# Side-chain edits in a minibinder against Cys-tRNA(Pro)/Cys-tRNA(Cys) deacylase

The target was Cys-tRNA(Pro)/Cys-tRNA(Cys) deacylase, an enzyme that removes cysteine from charged tRNA. Its site combined acidic side chains with a hydrophobic patch, and the binder was a 64-residue miniprotein. All structures and effects on binding described here were predicted by computation, and none was measured.

Target sequence: MVKTNAMRMLDKAKIEYRTKEYEVDENDLSGSHAADMMGVDHGSVFKTLVLKGEKMGYLVCCIPVDAELDLKKTARAAGDKKVEMIHMKDLLAVTGYIRGGCSPIGMKKQFPTFVEESAVLYDEIAISAGLRGQQILISPQTLVTFIRGKFASLTFE

Starting binder sequence: GEGARRRLLMKIIRRVAELMHEADRTIRYRVIAAIERGGRDYAIYEREDTGETVEVELIPEYLQ

On the target, the site comprised Glu117, Ser118, Val120, Leu121 and Gln141 in helices, Glu116, Lys150 and Phe151 in strands, and Asp41, Tyr122, Ser153, Thr155 and Glu157 in loops. The starting binder met it with Arg6, Leu9, Met10 and Arg14 of its first helix, and Arg30, Val31, Ile32 and Ala34 of its first strand. Each round applied one edit to the working design, the best binder up to that point, and compared the two.

## Round 1: glutamate 57 to leucine

Changing glutamate 57 to leucine, in the binder's third strand, improved the modelled interface. Neither side chain made lasting contact with the target, so the contacts did not explain the gain. Leucine may have suited the strand better, or the removal of a negative charge may have helped near an acidic site. Leu57 was carried forward.

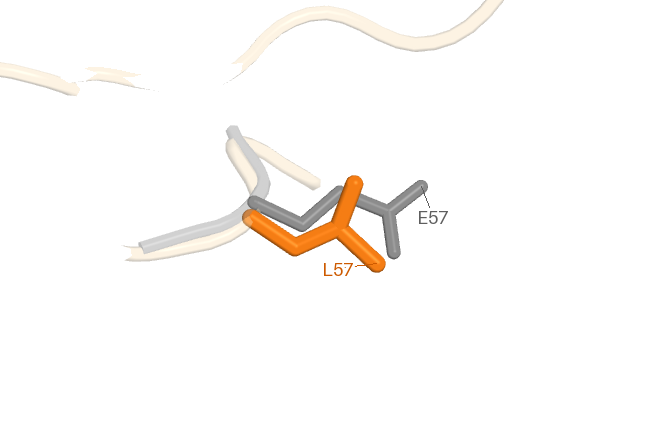
The edit of glutamate 57 to leucine, with no target residue near enough to draw; close-ups show the old side chain in gray, the new one in orange and target residues in blue. Throughout, dashed lines are the polar contacts of just the one model drawn; the text counts only contacts that most of the models share.

## Round 2: valine 56 to arginine

With the neighbouring valine 56 changed to arginine, the binder outperformed the working design in silico. This position also stayed clear of the target before and after. The added positive charge might have favored the acidic site from a distance, although no contact supported that inference. Arg56 joined the working design.

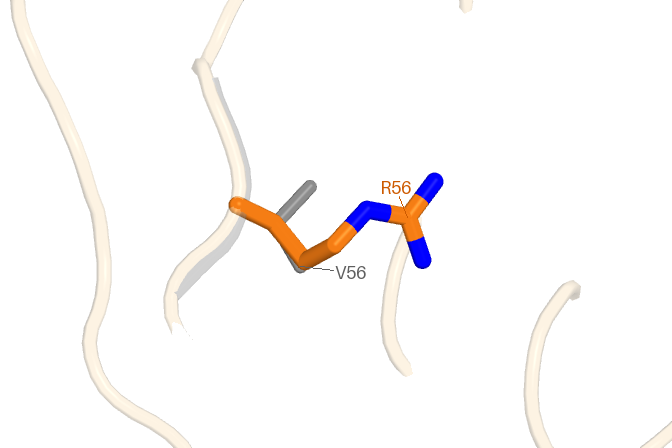
The edit of valine 56 to arginine, with no target residue within drawing range.

## Round 3: glutamate 36 to arginine

The edit of glutamate 36 to arginine, in the first strand, left the modelled interface essentially unchanged. Neither residue engaged the target consistently. Even a full charge reversal brought no evident benefit here, which argued against positive charge being helpful wherever it was placed. Glu36 was retained.

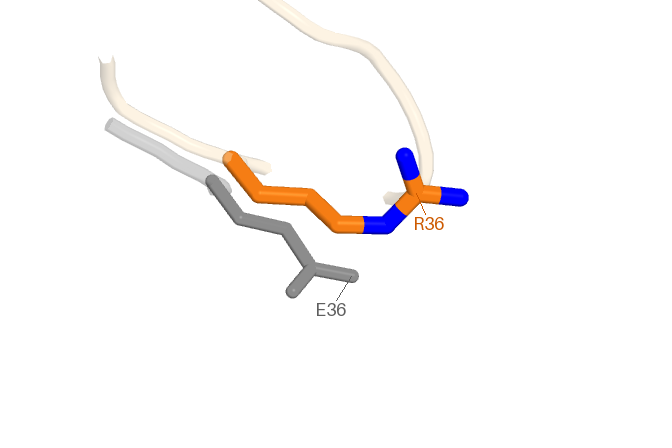
The edit of glutamate 36 to arginine, with no target residue close enough to appear.

## Round 4: arginine 6 to isoleucine

The modelled interface deteriorated on changing arginine 6 to isoleucine in the first helix. Arginine had formed a salt bridge with the target's Asp41, hydrogen-bonded to the backbone of Leu121 and rested against Leu121 and Tyr122. Isoleucine kept only the packing, while the binder's Ile13 gained contact with Leu121. Hydrophobic contact apparently could not replace the polar bonds, and Arg6 stayed.

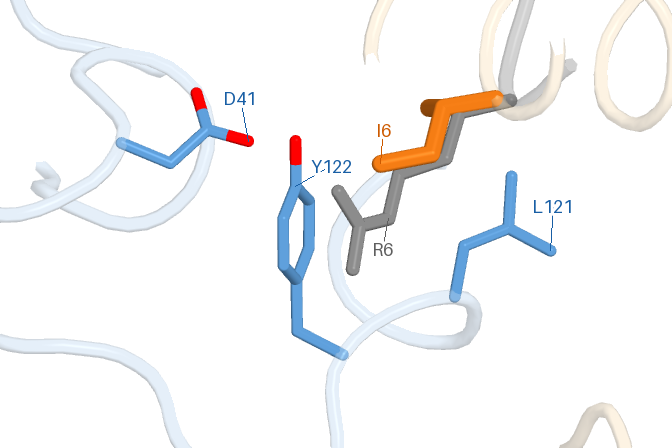
The edit of arginine 6 to isoleucine, with the target's Asp41, Leu121 and Tyr122.

## Round 5: arginine 30 to leucine

A variant changing arginine 30 to leucine underperformed in silico. This first-strand arginine had lain against the target's Lys150 and Phe151, despite sharing the lysine's positive charge. Leucine removed the possible repulsion but only grazed those residues. The packing of the longer side chain seemed to outweigh its electrostatic cost, and Arg30 was kept.

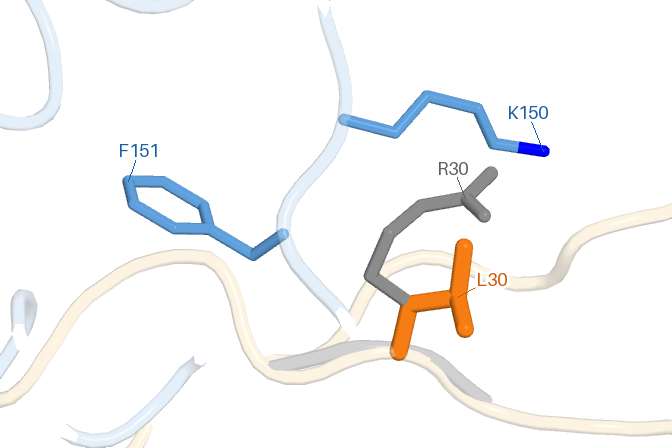
The edit of arginine 30 to leucine, with the target's Lys150 and Phe151.

## Round 6: alanine 33 to threonine

Changing alanine 33 to threonine, further along that strand, made the modelled interface deteriorate. Alanine had only brushed the target's Val120 and Gln141. Threonine settled against Gln141, but the binder's adjacent Ile32 lost contact with the target's Phe151. The branched side chain may have shifted the strand, gaining one contact at its neighbour's expense. The edit was discarded.

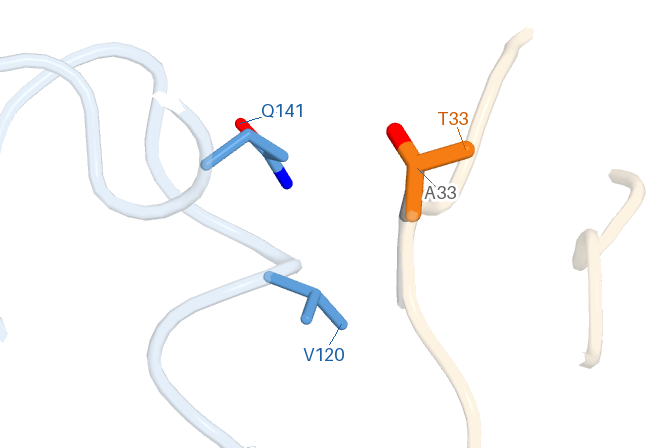
The edit of alanine 33 to threonine, with the target's Val120 and Gln141.

## Round 7: arginine 14 to tyrosine

After the edit of arginine 14 to tyrosine, the binder underperformed by a wide margin in silico. From the first helix, arginine had formed salt bridges with the target's Glu116 and Glu117. The variant could not be placed reliably on the target, so its contacts were unknown. Losing the positive charge that matched these glutamates was a plausible cause. Arg14 remained.

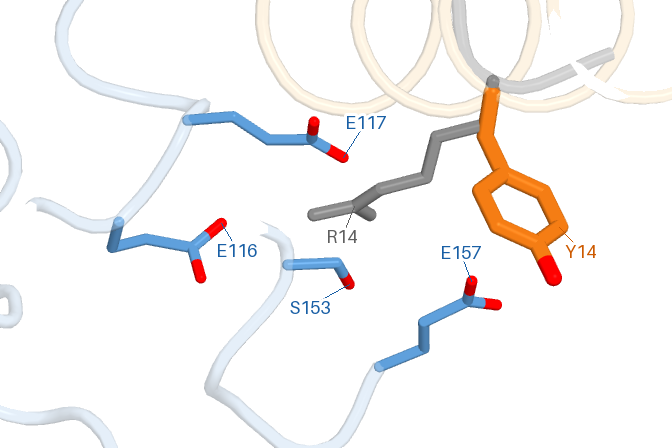
The edit of arginine 14 to tyrosine, with the target's Glu116, Glu117, Ser153 and Glu157.

## Round 8: alanine 17 to arginine

The modelled interface improved with the edit of alanine 17 to arginine, about one helical turn beyond the binder's Arg14. Alanine had made no persistent contact with the target, whereas arginine reached Glu117 and formed a salt bridge. The gain probably came from adding a complementary charge without displacing an existing contact. Arg17 entered the working design.

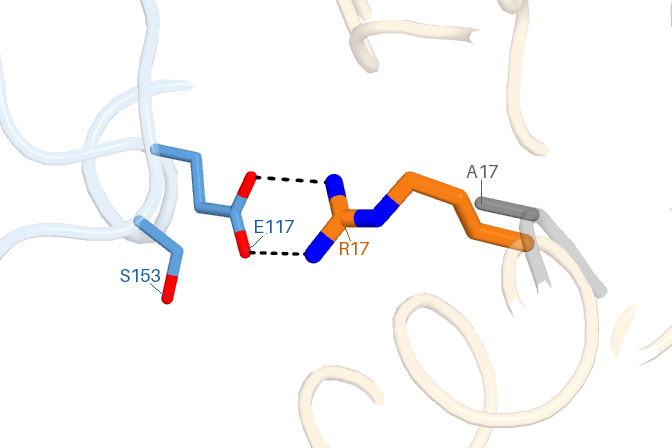
The edit of alanine 17 to arginine, with the target's Glu117 and Ser153.

## Round 9: arginine 6 to glutamate

Changing arginine 6 to glutamate gave a binder that underperformed in silico. Packing against the target's Leu121 and Tyr122 survived, but the salt bridge and backbone hydrogen bond did not. The binder's Glu6 and Glu2 now both lay near the target's negative Asp41, while its Ala34 gained contact with Leu121. The missing polar bonds, perhaps compounded by repulsion, were the likely cause. Arg6 was kept.

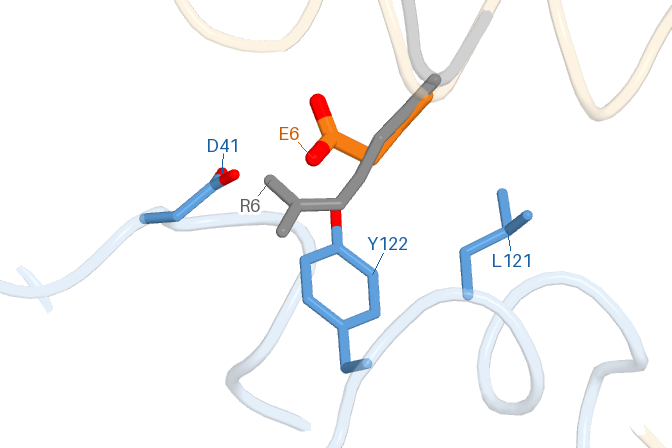
The edit of arginine 6 to glutamate, with the target's Asp41, Leu121 and Tyr122.

## Round 10: isoleucine 32 to tyrosine

A binder with isoleucine 32 changed to tyrosine performed about equally in silico. Both residues made a backbone hydrogen bond with the target's Gln141 and lay against Phe151, and tyrosine added packing against Gln141. This strand position appeared to tolerate an aromatic ring without profiting from it. The working design kept Ile32.

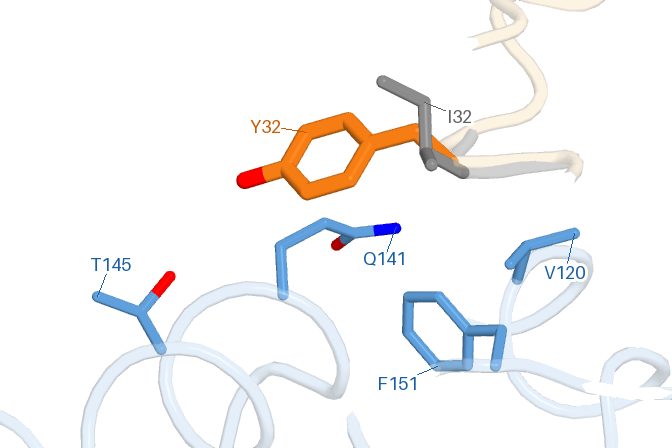
The edit of isoleucine 32 to tyrosine, with the target's Val120, Gln141, Thr145 and Phe151.

## Round 11: methionine 10 to arginine

The edit of methionine 10 to arginine caused the modelled interface to deteriorate. Methionine had nestled against the target's Glu117, Ser118 and Leu121. Arginine still touched Ser118 and Leu121, and added a salt bridge with Glu116 and a hydrogen bond to Thr155. However, the binder's Arg14, one turn along the helix, lost its salt bridges with Glu116 and Glu117. That loss seemed to outweigh the new bonds, and Met10 stayed.

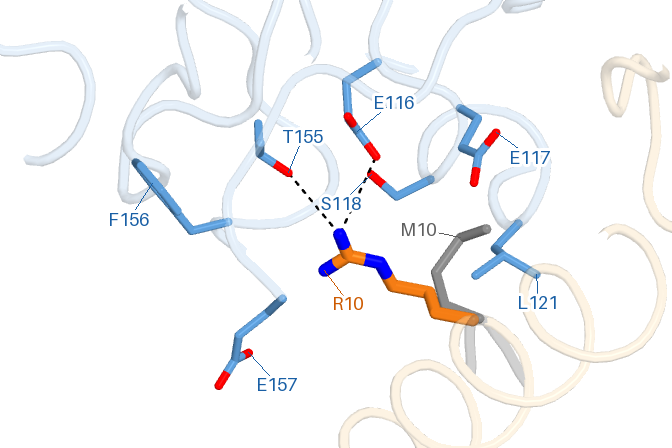
The edit of methionine 10 to arginine, with target residues including Glu116, Glu117, Ser118, Leu121 and Thr155.

## Round 12: alanine 34 to valine

The modelled interface neither improved nor deteriorated appreciably on changing alanine 34 to valine. Alanine had sat against the target's Val120, and valine met Leu121 instead. Exchanging one hydrophobic partner for another appeared to be an even trade, so Ala34 was left in place.

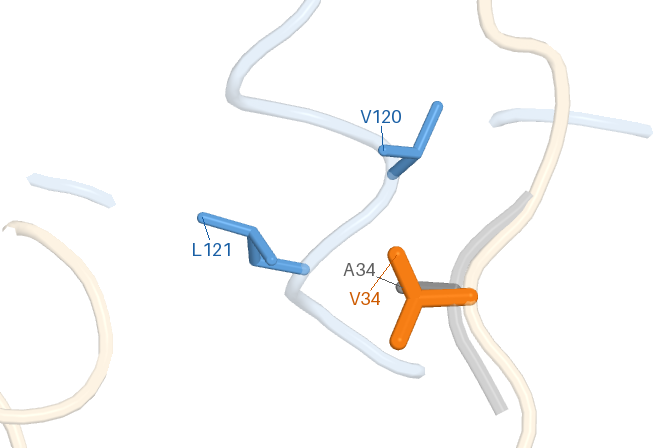
The edit of alanine 34 to valine, with the target's Val120 and Leu121.

## Round 13: methionine 10 to lysine

With methionine 10 changed to lysine, the binder underperformed the working design in silico. Lysine formed a salt bridge with the target's Glu116 and touched Ser118, but gave up methionine's packing against Glu117 and Leu121. The binder's Arg14 again lost its salt bridges, suggesting that the new side chain had disturbed an arrangement that methionine allowed. The edit was not adopted.

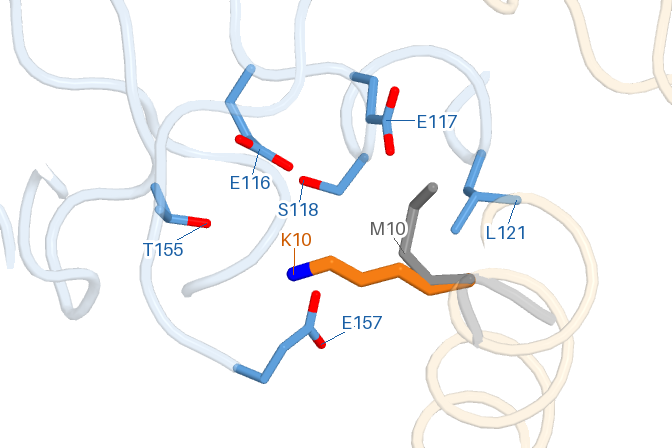
The edit of methionine 10 to lysine, with target residues including Glu116, Glu117, Ser118 and Leu121.

## Round 14: alanine 34 to proline

Changing alanine 34 to proline made the modelled interface deteriorate sharply. Proline touched the target's Leu121 as well as Val120, but the binder's Ile32 lost contact with the target's Phe151. Since valine had been tolerated, side-chain size was an unlikely explanation. Proline restricts the backbone and lacks an amide hydrogen, so it probably distorted the strand. Ala34 was retained.

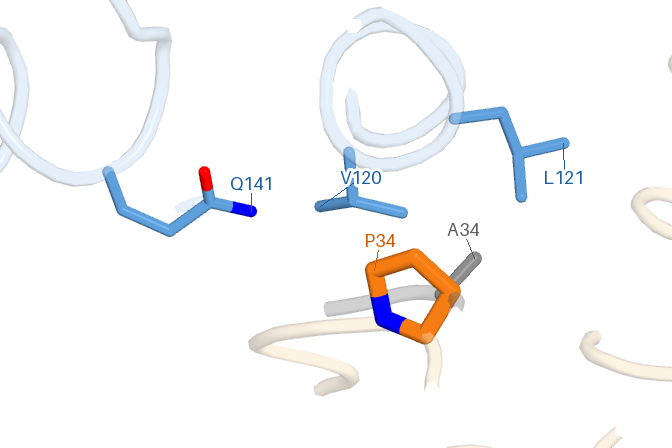
The edit of alanine 34 to proline, with the target's Val120, Leu121 and Gln141.

## Round 15: leucine 8 to glutamate

The edit of leucine 8 to glutamate made little difference in silico. Although it lay in the helix that met the site, neither side chain maintained contact with the target, which probably explained why a new negative charge was tolerated. Leu8 remained in the working design.

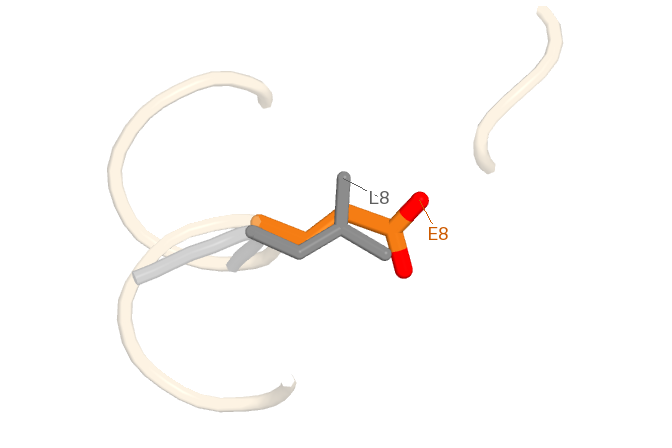
The edit of leucine 8 to glutamate, with no target residue near enough to show.

## Round 16: arginine 6 to valine

A variant changing arginine 6 to valine underperformed in silico. Valine kept the packing against the target's Leu121 and Tyr122 but lost the bonds to Asp41 and the Leu121 backbone. Elsewhere, the binder's Ile13 gained contact with Leu121 and its Ile32 parted from Phe151. Isoleucine, glutamate and valine had all forfeited the same polar bonds, making that the likeliest common cause. Arg6 stayed.

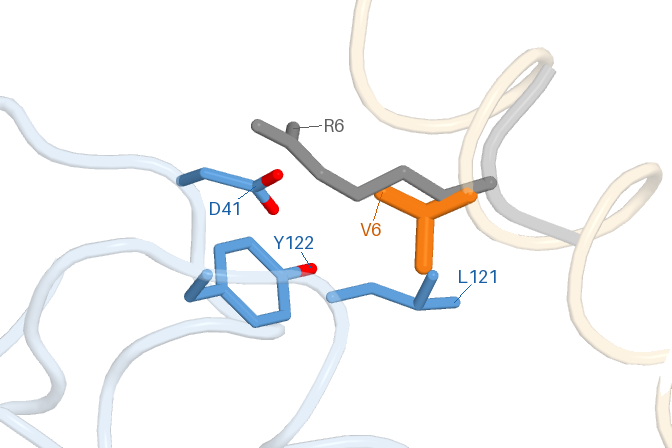
The edit of arginine 6 to valine, with the target's Asp41, Leu121 and Tyr122.

## Round 17: arginine 14 to leucine

The modelled interface deteriorated greatly with the edit of arginine 14 to leucine. In place of salt bridges with the target's Glu116 and Glu117, leucine made only glancing contact with Glu117 and Glu157. The binder's Leu9 also came away from the target's Leu121. As with tyrosine, an uncharged residue seemed unable to anchor the helix here, even with the binder's Arg17 now present. Arg14 was kept.

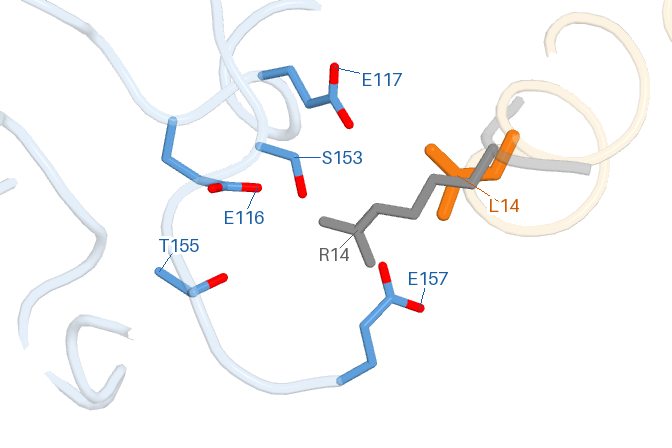
The edit of arginine 14 to leucine, with target residues including Glu116, Glu117 and Glu157.

## Round 18: methionine 10 to tyrosine

Changing methionine 10 to tyrosine produced a binder that underperformed in silico. Tyrosine hydrogen-bonded to the target's Glu116 and Glu117 and lay against Glu117 and Leu121, but no longer against Ser118. The binder's Leu9 lost contact with Leu121, and its Arg14 once more lost its salt bridges. Because tyrosine is neutral, charge alone could not explain the pattern. All three replacements had bonded to Glu116, suggesting competition with Arg14. Met10 was retained.

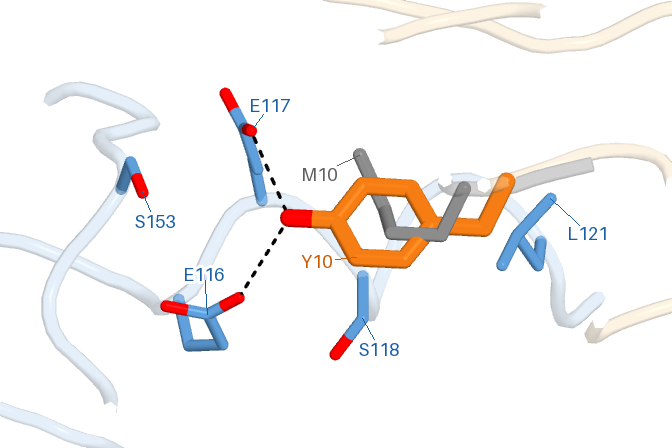
The edit of methionine 10 to tyrosine, with the target's Glu116, Glu117, Ser118, Leu121 and Ser153.

## The resulting design

The best design combined glutamate 57 to leucine, valine 56 to arginine and alanine 17 to arginine. It far outperformed the starting binder in silico, and its interface was predicted with confidence. Of the three new residues, only Arg17 contacted the target.

Final binder sequence: GEGARRRLLMKIIRRVRELMHEADRTIRYRVIAAIERGGRDYAIYEREDTGETVERLLIPEYLQ

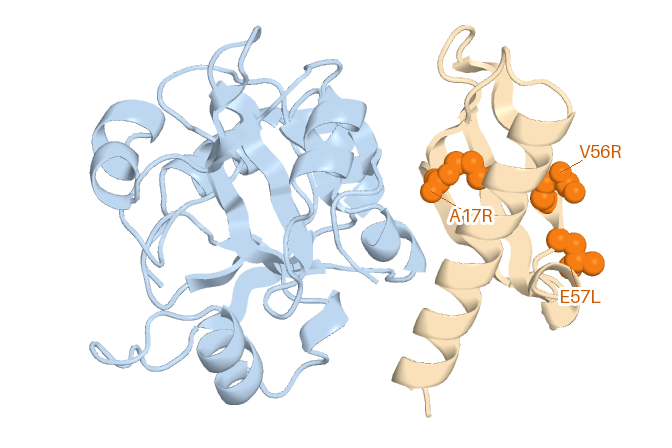
The whole final complex, with the target in pale blue, the binder in pale orange and the side chains that differ from the start as orange spheres.

## What the target wanted from a binder

The predictions favored arginines along the binder's first helix, each facing an acidic partner on the target. Arg14, paired with Glu116 and Glu117, was the most sensitive to replacement. Arg17 also paired with Glu117, and Arg6 bonded to Asp41 and the Leu121 backbone. Among them, the binder's Leu9 and Met10 covered the target's Leu121, and the flexible, nonpolar methionine was preferred to every alternative tried.

In the binder's first strand, the predictions favored the long Arg30 against the target's Lys150 and Phe151, and a small alanine at position 33. Val31, which was never varied, lay against the target's Glu117 and Val120. Binder position 32 accepted isoleucine or tyrosine against Phe151, and position 34 accepted alanine or valine on the hydrophobic patch. Away from the site, Arg56 and Leu57 were favored for reasons the contacts did not reveal.

The changes to avoid in the binder, as predicted, were uncharged residues at position 14, hydrophobic or acidic residues at position 6, proline at position 34, and side chains at position 10 that competed for the target's Glu116. A new contact tended to be unfavorable when it came at the cost of an established one.